# Mutating a nanobody against YebG

The target is damage-inducible protein YebG from Gammaproteobacteria.

Target sequence: MAVTALYFSDRDGQDMALKNPDKMLFTTKAEADARDKMLELSEEIMVFLQRRVDNLPDELAEQCALAIAEERDLFQKALKKPELLNEDAE

Starting nanobody, numbered sequentially along its chain: QVQLVESGGGLVQAGGSLRLSCAASGSRFRFSTLGWYRQAPGKQRELVAAISFLGTLAYADSVKGRFTISRDNAKNTVYLQMNSLKPGDTAVYYCNLYYARLGIPNDYWGQGTQVTVSS

Computed backbone of the complex, before any changes:
């Protein structure tokens, strides 16, 4: 008999995670922790953008923050080599 | 800290519509998951709908296609549009505000508003 554990970010919360298992339930703690950190970064990016950009609508701030936070490693590298942001673009 | 006040409940005939509202005060509303839960007599409270701070949606299977959750961050208000109501939707509906900070989950609940659907 085997036991399987599923992990989720506390920032998503259990009820939300159970309703979105493909995106919010993980078989490893490391994956759930990575999502938790990405969500934390998303919140901070949204605050930053709406502080620095006048009249930025909530929906656009959300989309921008998520896109950036999901690619944090790419953005970190791009500080030294900006073309990396669009290297795979068509 | 956080206070939640529901409104918009009442008596409606089957097939009708209601719109619930929940106003929040003293909260991290913008960065919280907002939800509606319901509890019928003799049953456990169940999730009806939720919307995350990033706009991710969740619905109970029994309400998909009939209910729509939305949020207005400028007014610190979450809504539940309930269409095509059925007698089985009769319950007390509770507003919920949820967030986690520093590894600590925080749940806040309103006092509830009664929805009664007559046949």

All structures here are computed models of the nanobody with its target, and all outcomes are predicted from them rather than measured.

## Round 1: Tyr98 to Asn, Gly103 to Glu

In the binder's CDR3 loop, Tyr98 hydrogen-bonds to the backbone of target Asp10 and rests on target Gly13, while Gly103 grazes that aspartate. What happens with Asn and Glu in their places?

Result: The modelled interaction gets much weaker, and the starting design remains the current lead. No reliable pose emerges, so the new contacts are unknown. Asn may be too short to replace the tyrosine, or Glu may repel target Asp10.

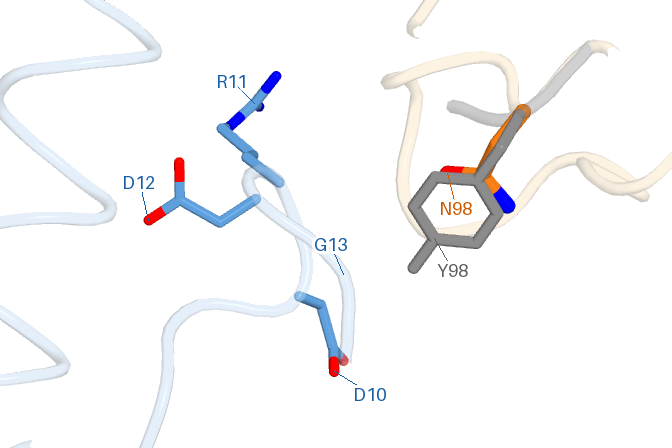
Tyr98 to Asn, overlaid on the earlier pose, with the old side chain gray, the new one orange and target Asp10 through Gly13 blue. Only one of the repeated predictions is pictured each time, with dashes for its possible hydrogen bonds; some don't hold up in repeat predictions, and the text doesn't count them.

## Round 2: Ala100 to Val, Pro105 to Lys

Binder Ala100 lies against target Asp10 and Arg11, while Pro105 has no lasting contact. How do Val and Lys fare?

Result: The modelled interaction gets stronger, making this the current lead. Val100 keeps alanine's contacts and adds a backbone hydrogen bond to target Arg11. Lys105 forms a salt bridge with target Asp10, pairing opposite charges. Either gain could be responsible.

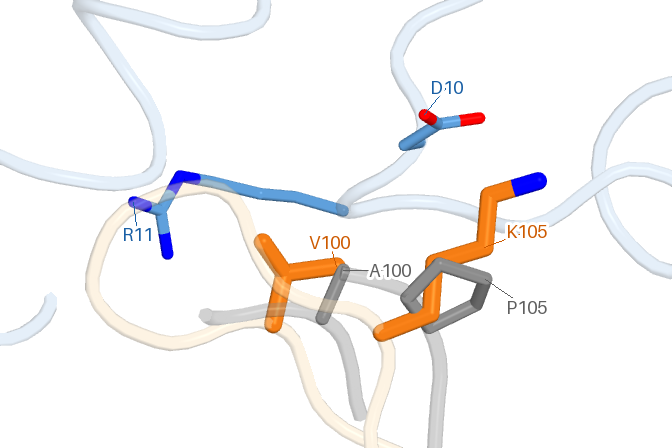
Ala100 to Val and Pro105 to Lys, with target Asp10 and Arg11.

## Round 3: Ser52 to Met, Lys105 to His

Ser52, in the binder's CDR2, brushes target Met16, and Lys105 pairs with target Asp10. What if they become Met and His?

Result: A weaker modelled interaction leaves the current lead in place. Met52 settles against target Met16, but binder Tyr98 slips off target Gly13. His105 trades the salt bridge for a hydrogen bond, and this mostly neutral residue probably suits an aspartate less well.

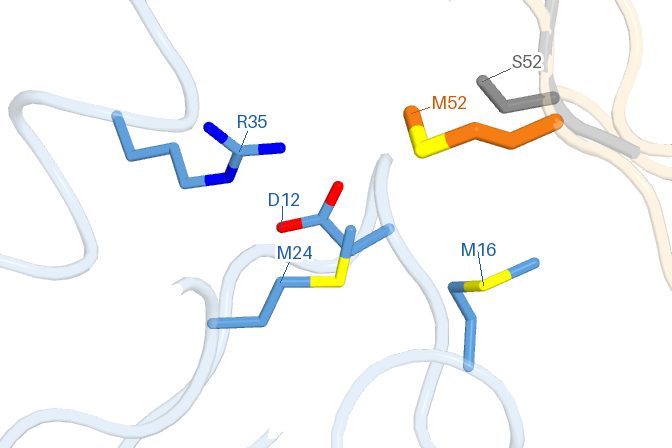
Ser52 to Met, with target Asp12, Met16, Met24 and Arg35.

## Round 4: Thr56 to Ile, Ala58 to Glu

Binder Thr56 touches target Met16 and Met24, and Ala58 touches target Met16 and Lys19. What do Ile and Glu do here?

Result: The modelled interaction becomes far weaker, and both are dropped. Ile56 retains only target Met24. Glu58 adds a hydrogen bond to target Asn20, but binder Leu57 loses its backbone bond to that residue, suggesting that the larger side chains displace this stretch.

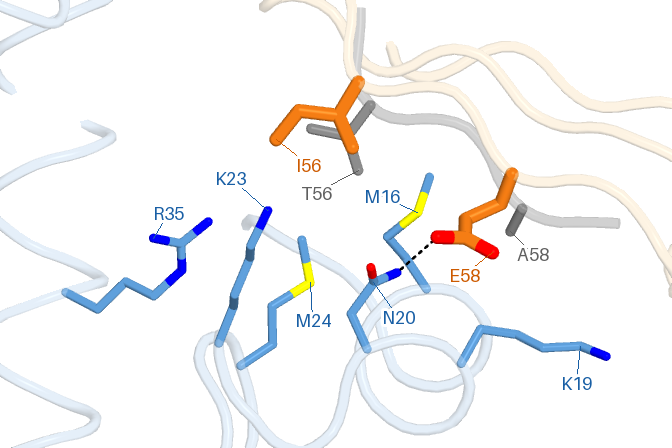
Thr56 to Ile and Ala58 to Glu, with target Met16, Lys19, Asn20 and Met24.

## Round 5: Phe53 to Ile, Val100 to Lys

Binder Phe53 leans on Glu43 and Met46 in a target helix, while Val100 meets target Asp10 and Arg11. How do Ile and Lys compare?

Result: Much weaker is the prediction for this interaction, so neither stays. Lys100 gains a salt bridge to target Asp10, but Ile53 only skims target Glu62, and binder Leu47 leaves target Lys19. Losing the broad aromatic ring may outweigh the new charge pair.

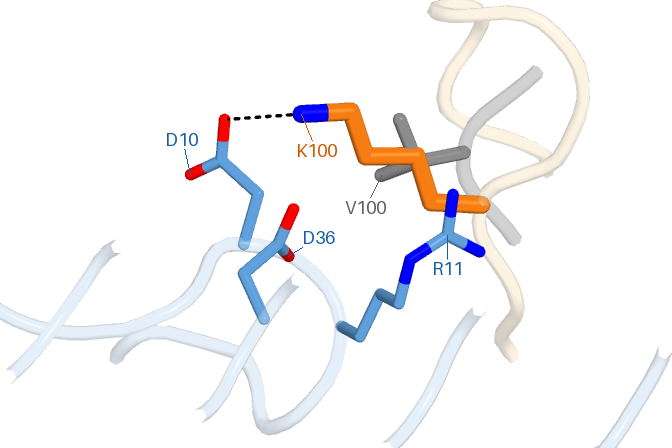
Val100 to Lys, with target Asp10, Arg11 and Asp36.

## Round 6: Leu54 to Met, Tyr59 to Ile

Binder Leu54 contacts target Glu62, and Tyr59 just reaches target Lys19. What follows from Met and Ile?

Result: The modelled interaction is essentially unchanged, and the current lead stands. Met54 extends to target Leu66 as well, while Ile59 stays at the fringe of target Lys19. Both seem to preserve what their predecessors supplied.

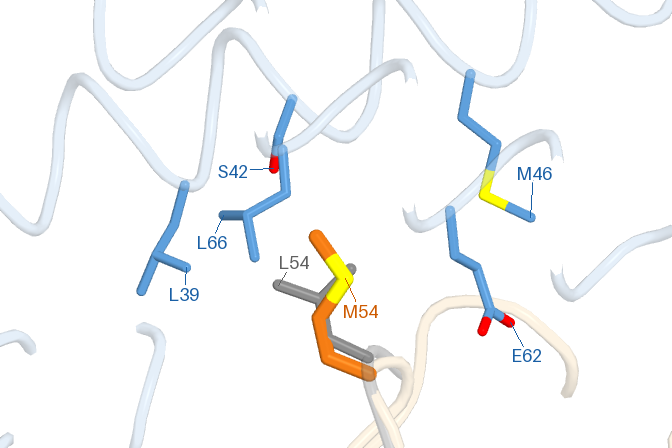
Leu54 to Met, with target Leu39, Glu62 and Leu66.

## Round 7: Ser52 to Leu, Lys105 to Ile

Binder Ser52 lightly touches target Met16, and Lys105 bridges to target Asp10. What is the effect of hydrophobic Leu and Ile?

Result: The pair weakens the modelled interaction and is set aside. Leu52 makes only glancing contacts, and Ile105 touches target Asp10 without a complementary charge. That loss may contribute, as may the broken backbone bond between binder Leu57 and target Asn20.

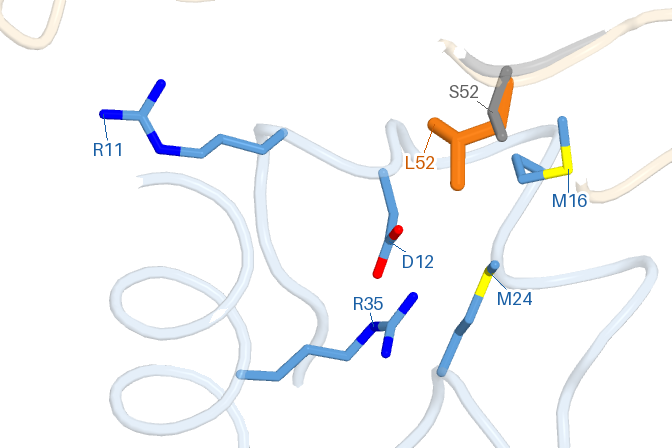
Ser52 to Leu, with target Arg11, Asp12, Met16, Met24 and Arg35.

## Round 8: Ile51 to Val, Ala58 to Gln

Binder Ile51 grazes target Met16, while Ala58 sits against target Met16 and Lys19. What comes of a smaller Val and a longer Gln?

Result: The modelled interaction weakens sharply, and neither is kept. Val51 changes little. Gln58 hydrogen-bonds to target Asn20, while binder Leu57 loses its bond there and binder Leu47 leaves target Lys19. Neutral Gln echoes Glu in round 4, which points to size at position 58 more than charge.

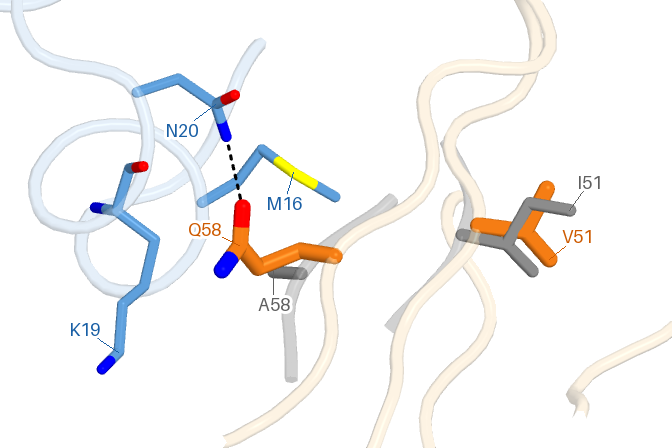
Ile51 to Val and Ala58 to Gln, with target Met16, Lys19 and Asn20.

## Round 9: Leu57 to Thr, Lys105 to Pro

Binder Leu57 bonds through its backbone to target Asn20, and Lys105 pairs with target Asp10. What happens with Thr and the original Pro?

Result: The modelled interaction gets weaker, so the current lead holds. Thr57 preserves the backbone bond, but Pro105 hardly reaches target Asp10. The missing salt bridge is the likelier cause.

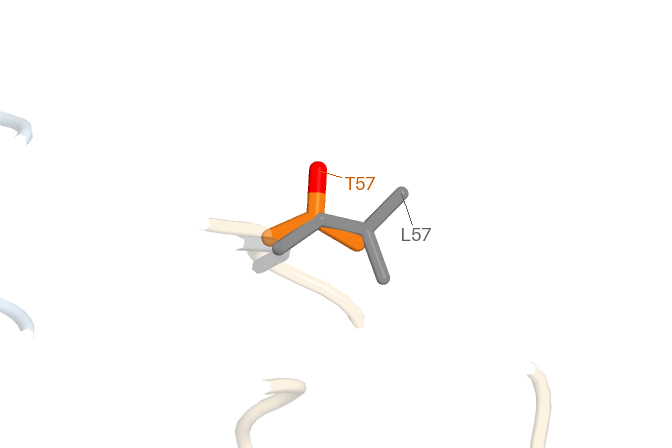
Leu57 to Thr, with no target residue near enough to be drawn.

## Round 10: Arg30 to Lys, Ser52 to Asp

Arg30, in the binder's CDR1, hydrogen-bonds to target Gln50 and forms a salt bridge with target Asp58, while Ser52 brushes target Met16. How do Lys and Asp perform?

Result: With a stronger modelled interaction, this becomes the current lead. Lys30 keeps arginine's bonds. Binder Phe53 gains target Ser42, while binder Tyr98 loses target Gly13. Asp52 sits near target Asp12, where like charges should repel, so the contacts do not readily explain the gain.

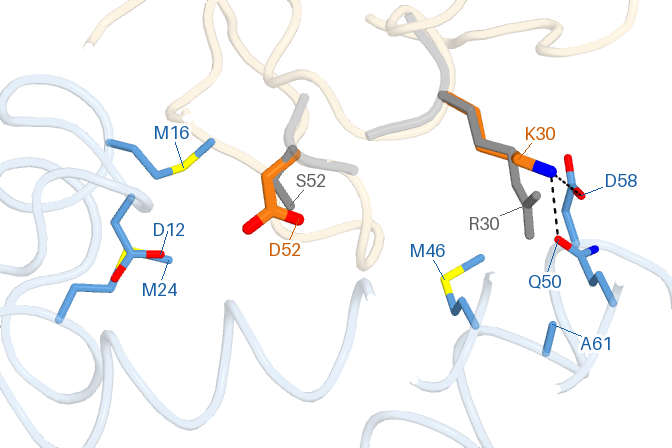
Arg30 to Lys and Ser52 to Asp, with target Asp12, Met16, Gln50 and Asp58.

## Round 11: Asp52 to Val, Val100 to Tyr

Binder Asp52 lies near target Asp12, and Val100 contacts target Asp10 and Arg11. What if they become Val and Tyr?

Result: The modelled interaction weakens, and both are discarded. Val52 meets target Met16, and Tyr100 preserves valine's contacts. Despite gains elsewhere, including a salt bridge from binder Arg71 to target Glu62, binder Leu57 loses its backbone bond to target Asn20, which may matter more.

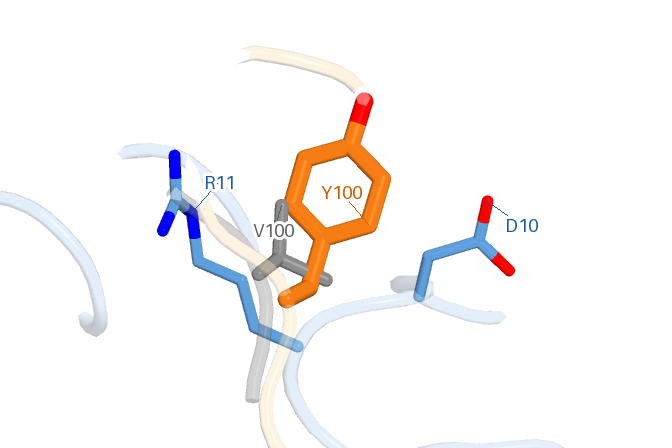
Val100 to Tyr, with target Asp10 and Arg11.

## Round 12: Val100 to Ala, Leu102 to Arg

Binder Val100 rests on target Asp10 and Arg11, while Leu102 has no consistent partner. What do Ala and Arg bring?

Result: The modelled interaction grows stronger, and both join the current lead. Arg102 forms a salt bridge with target Glu40. Ala100 gives up target Arg11, which now meets binder Phe53 and the backbone of binder Phe31. Phe53 also reaches target Leu39. The charge pair, the rearrangement or both may help.

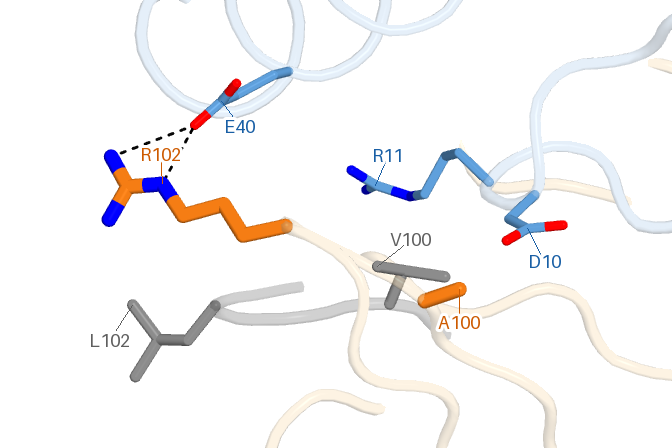
Val100 to Ala and Leu102 to Arg, with target Asp10, Arg11 and Glu40.

## Round 13: Phe53 to Ser, Lys105 to Tyr

Binder Phe53 now spans target Arg11, Leu39, Ser42, Glu43 and Met46, and Lys105 still pairs with target Asp10. How do Ser and Tyr fare?

Result: This variant has a weaker modelled interaction and goes no further. Ser53 hydrogen-bonds to target Glu62 instead, Tyr105 finds no stable partner, and binder Arg28 loses its salt bridge to target Glu43. A small polar group probably cannot replace the ring's coverage.

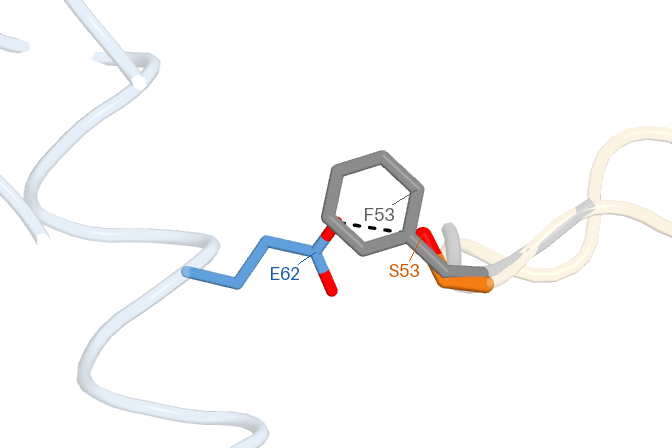
Phe53 to Ser near target Glu62, with the old binder overlaid on the new pose.

## Round 14: Thr56 to Ile, Lys105 to Pro

Binder Thr56 touches target Met24, and Lys105 bridges to target Asp10. What do Ile and Pro do together?

Result: The modelled interaction gets far weaker, and neither is retained. Ile56 adds target Met16, but Pro105 loses the salt bridge, and binder Phe31 and Phe53 leave target Arg11. New packing around the methionine apparently cannot compensate.

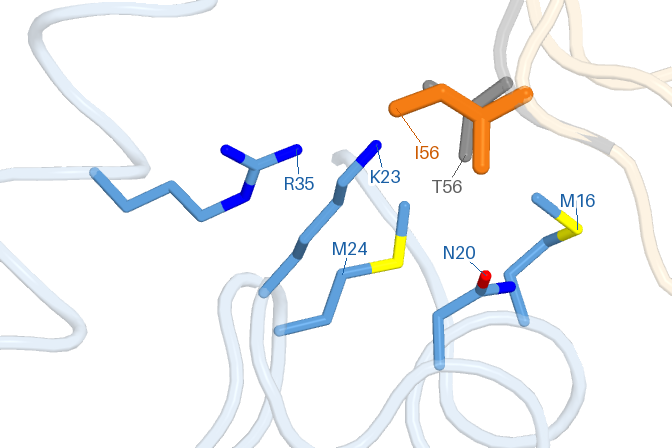
Thr56 to Ile, with target Met16, Asn20 and Met24.

## Round 15: Leu54 to Asn, Thr56 to Leu

Binder Leu54 lies against target Glu62, and Thr56 against target Met24. What changes with Asn and Leu?

Result: A much weaker modelled interaction rules out the pair. Asn54 moves to target Leu66. Leu56 also touches target Asn20, which loses its bond to binder Leu57, and binder Phe31 and Phe53 again release target Arg11. As with Ile, hydrophobic bulk at position 56 may disturb the fit.

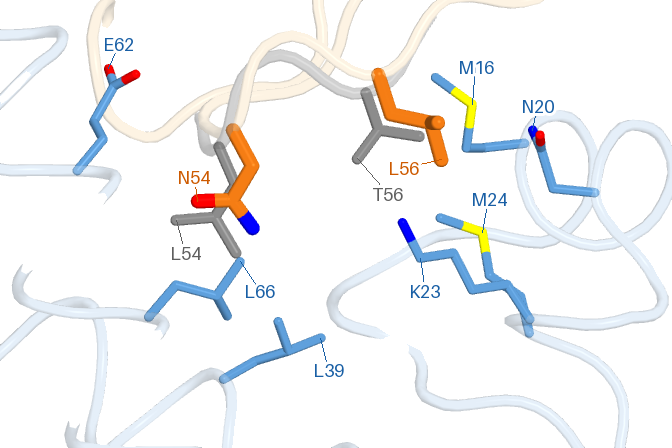
Leu54 to Asn and Thr56 to Leu, with target Asn20, Met24, Glu62 and Leu66.

## Round 16: Phe53 to Met, Thr56 to Ile

Binder Phe53 covers target Arg11 and the helix around target Glu43, while Thr56 meets target Met24. How do Met and Ile compare?

Result: The modelled interaction weakens greatly, leaving the current lead unchanged. Ile56 adds target Met16 and Asn20, but Met53 merely skims target Glu62, and binder Asn73 loses its hydrogen bond to target Asp58. Hydrophobicity alone seems insufficient at position 53, though Ile56 may share the blame.

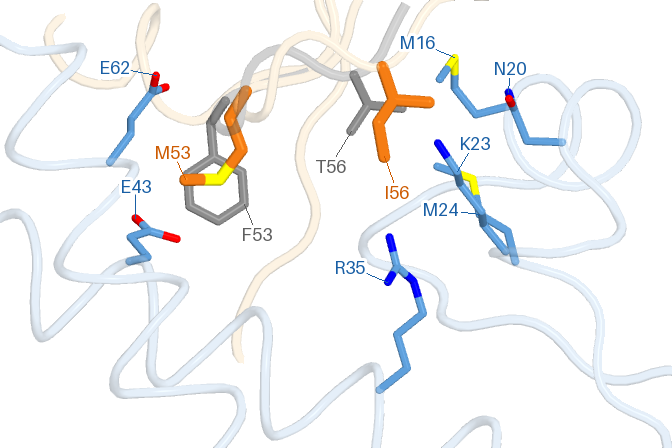
Phe53 to Met and Thr56 to Ile, with target Met16, Met24, Glu43 and Glu62.

## Round 17: Asp52 to Thr, Tyr59 to Trp

Binder Asp52 neighbours target Asp12, and Tyr59 now makes a backbone hydrogen bond to target Lys19. What follows from Thr and Trp?

Result: The modelled interaction is much weaker, and both are dropped. Thr52 touches target Met16, and Trp59 keeps the backbone bond. The cost may lie elsewhere, since binder Phe31 loses target Arg11, and binder Phe53 loses target Arg11 and Leu39.

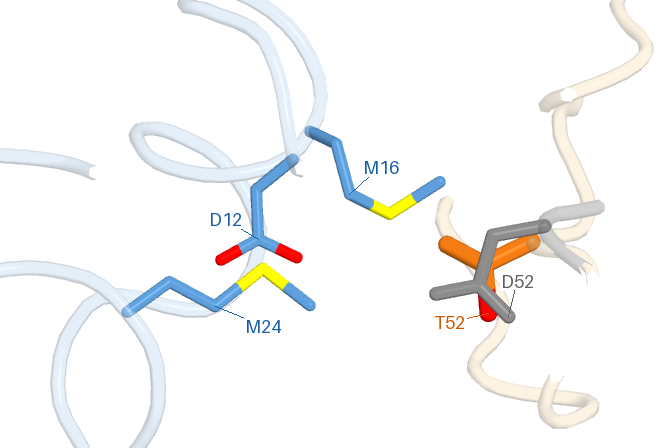
Asp52 to Thr, with target Asp12, Met16 and Met24.

## Round 18: Lys30 to Arg, Tyr99 to Glu

Binder Lys30 bonds to target Gln50 and Asp58, while Tyr99 lies against target Arg11 and Glu43, hydrogen-bonding to the latter. What happens with Arg and Glu?

Result: These mutations make the modelled interaction far weaker and are not kept. Arg30 preserves lysine's bonds, but Glu99 has no lasting contact, and binder Arg101 no longer lies against target Glu40. Glu99 is the likelier cause, replacing a ring with negative charge beside an acidic helix.

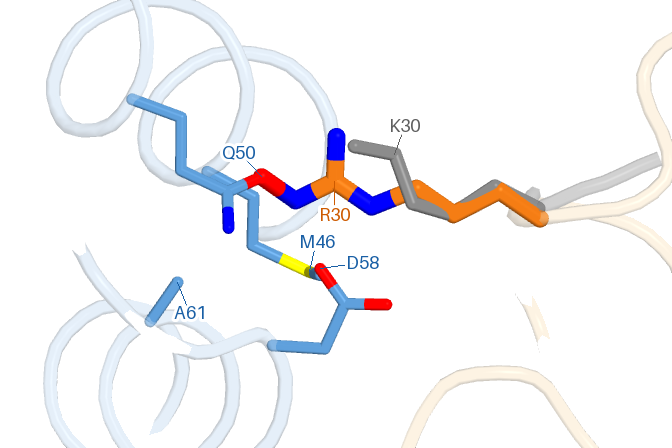
Lys30 to Arg, with target Gln50 and Asp58.

## Round 19: Lys30 to Tyr, Lys105 to Thr

Binder Lys30 and Lys105 form salt bridges with target Asp58 and Asp10, respectively. What is the effect of Tyr and Thr?

Result: The modelled interaction gets much weaker, and the current lead stays. Tyr30 only grazes target Asp58, Thr105 holds no partner, and binder Arg101 comes near the like-charged target Arg11. Removing the positive charges that face these aspartates probably explains much of the drop.

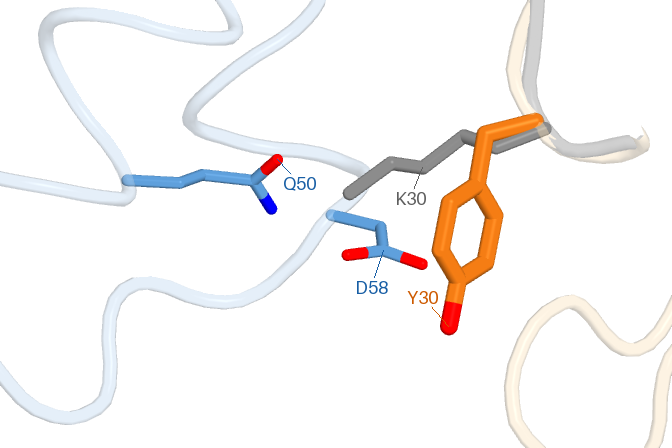
Lys30 to Tyr, with target Gln50 and Asp58.

## The resulting design

The best design comes from round 12. Relative to the start, it carries Arg30 to Lys, Ser52 to Asp, Leu102 to Arg and Pro105 to Lys. Its modelled interaction is far stronger, and its interface is predicted with confidence.

Final sequence: QVQLVESGGGLVQAGGSLRLSCAASGSRFKFSTLGWYRQAPGKQRELVAAIDFLGTLAYADSVKGRFTISRDNAKNTVYLQMNSLKPGDTAVYYCNLYYARRGIKNDYWGQGTQVTVSS

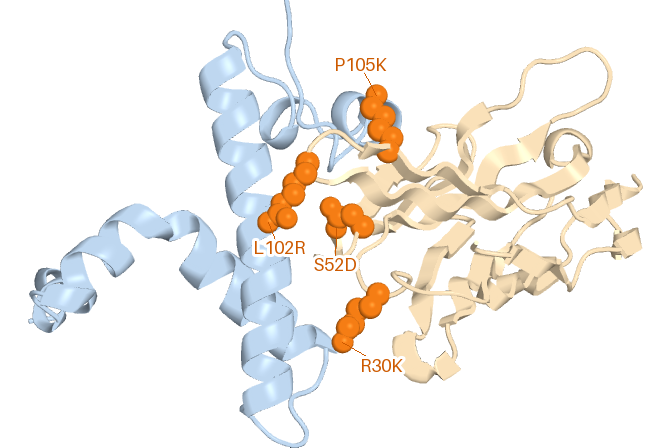
The whole final complex, with the target pale blue, the binder pale orange and side chains that differ from the start as orange spheres.

## What does YebG want from a binder?

The predictions favor positive side chains facing the target's acidic surface. Binder Lys105 pairs with target Asp10, Lys or Arg at binder position 30 with target Asp58, and binder Arg28, Arg101 and Arg102 with the target helix bearing Glu40, Glu43 and Glu44. They also favor aromatic rings against that helix, supplied by binder Phe31, Phe53 and Tyr99, with binder Tyr98 on the target's Asp10 loop.

In CDR2, the models prefer small residues at binder positions 56 and 58, probably because these preserve the close fit near target Asn20. Asp is the favored residue at binder position 52, for unclear reasons, while position 54 tolerates Met.

Because the mutations come in pairs, these individual roles are inferences. On that basis, the predictions argue against removing the rings at binder positions 53, 98 and 99, neutralizing positions 30 and 105, or enlarging positions 56 and 58.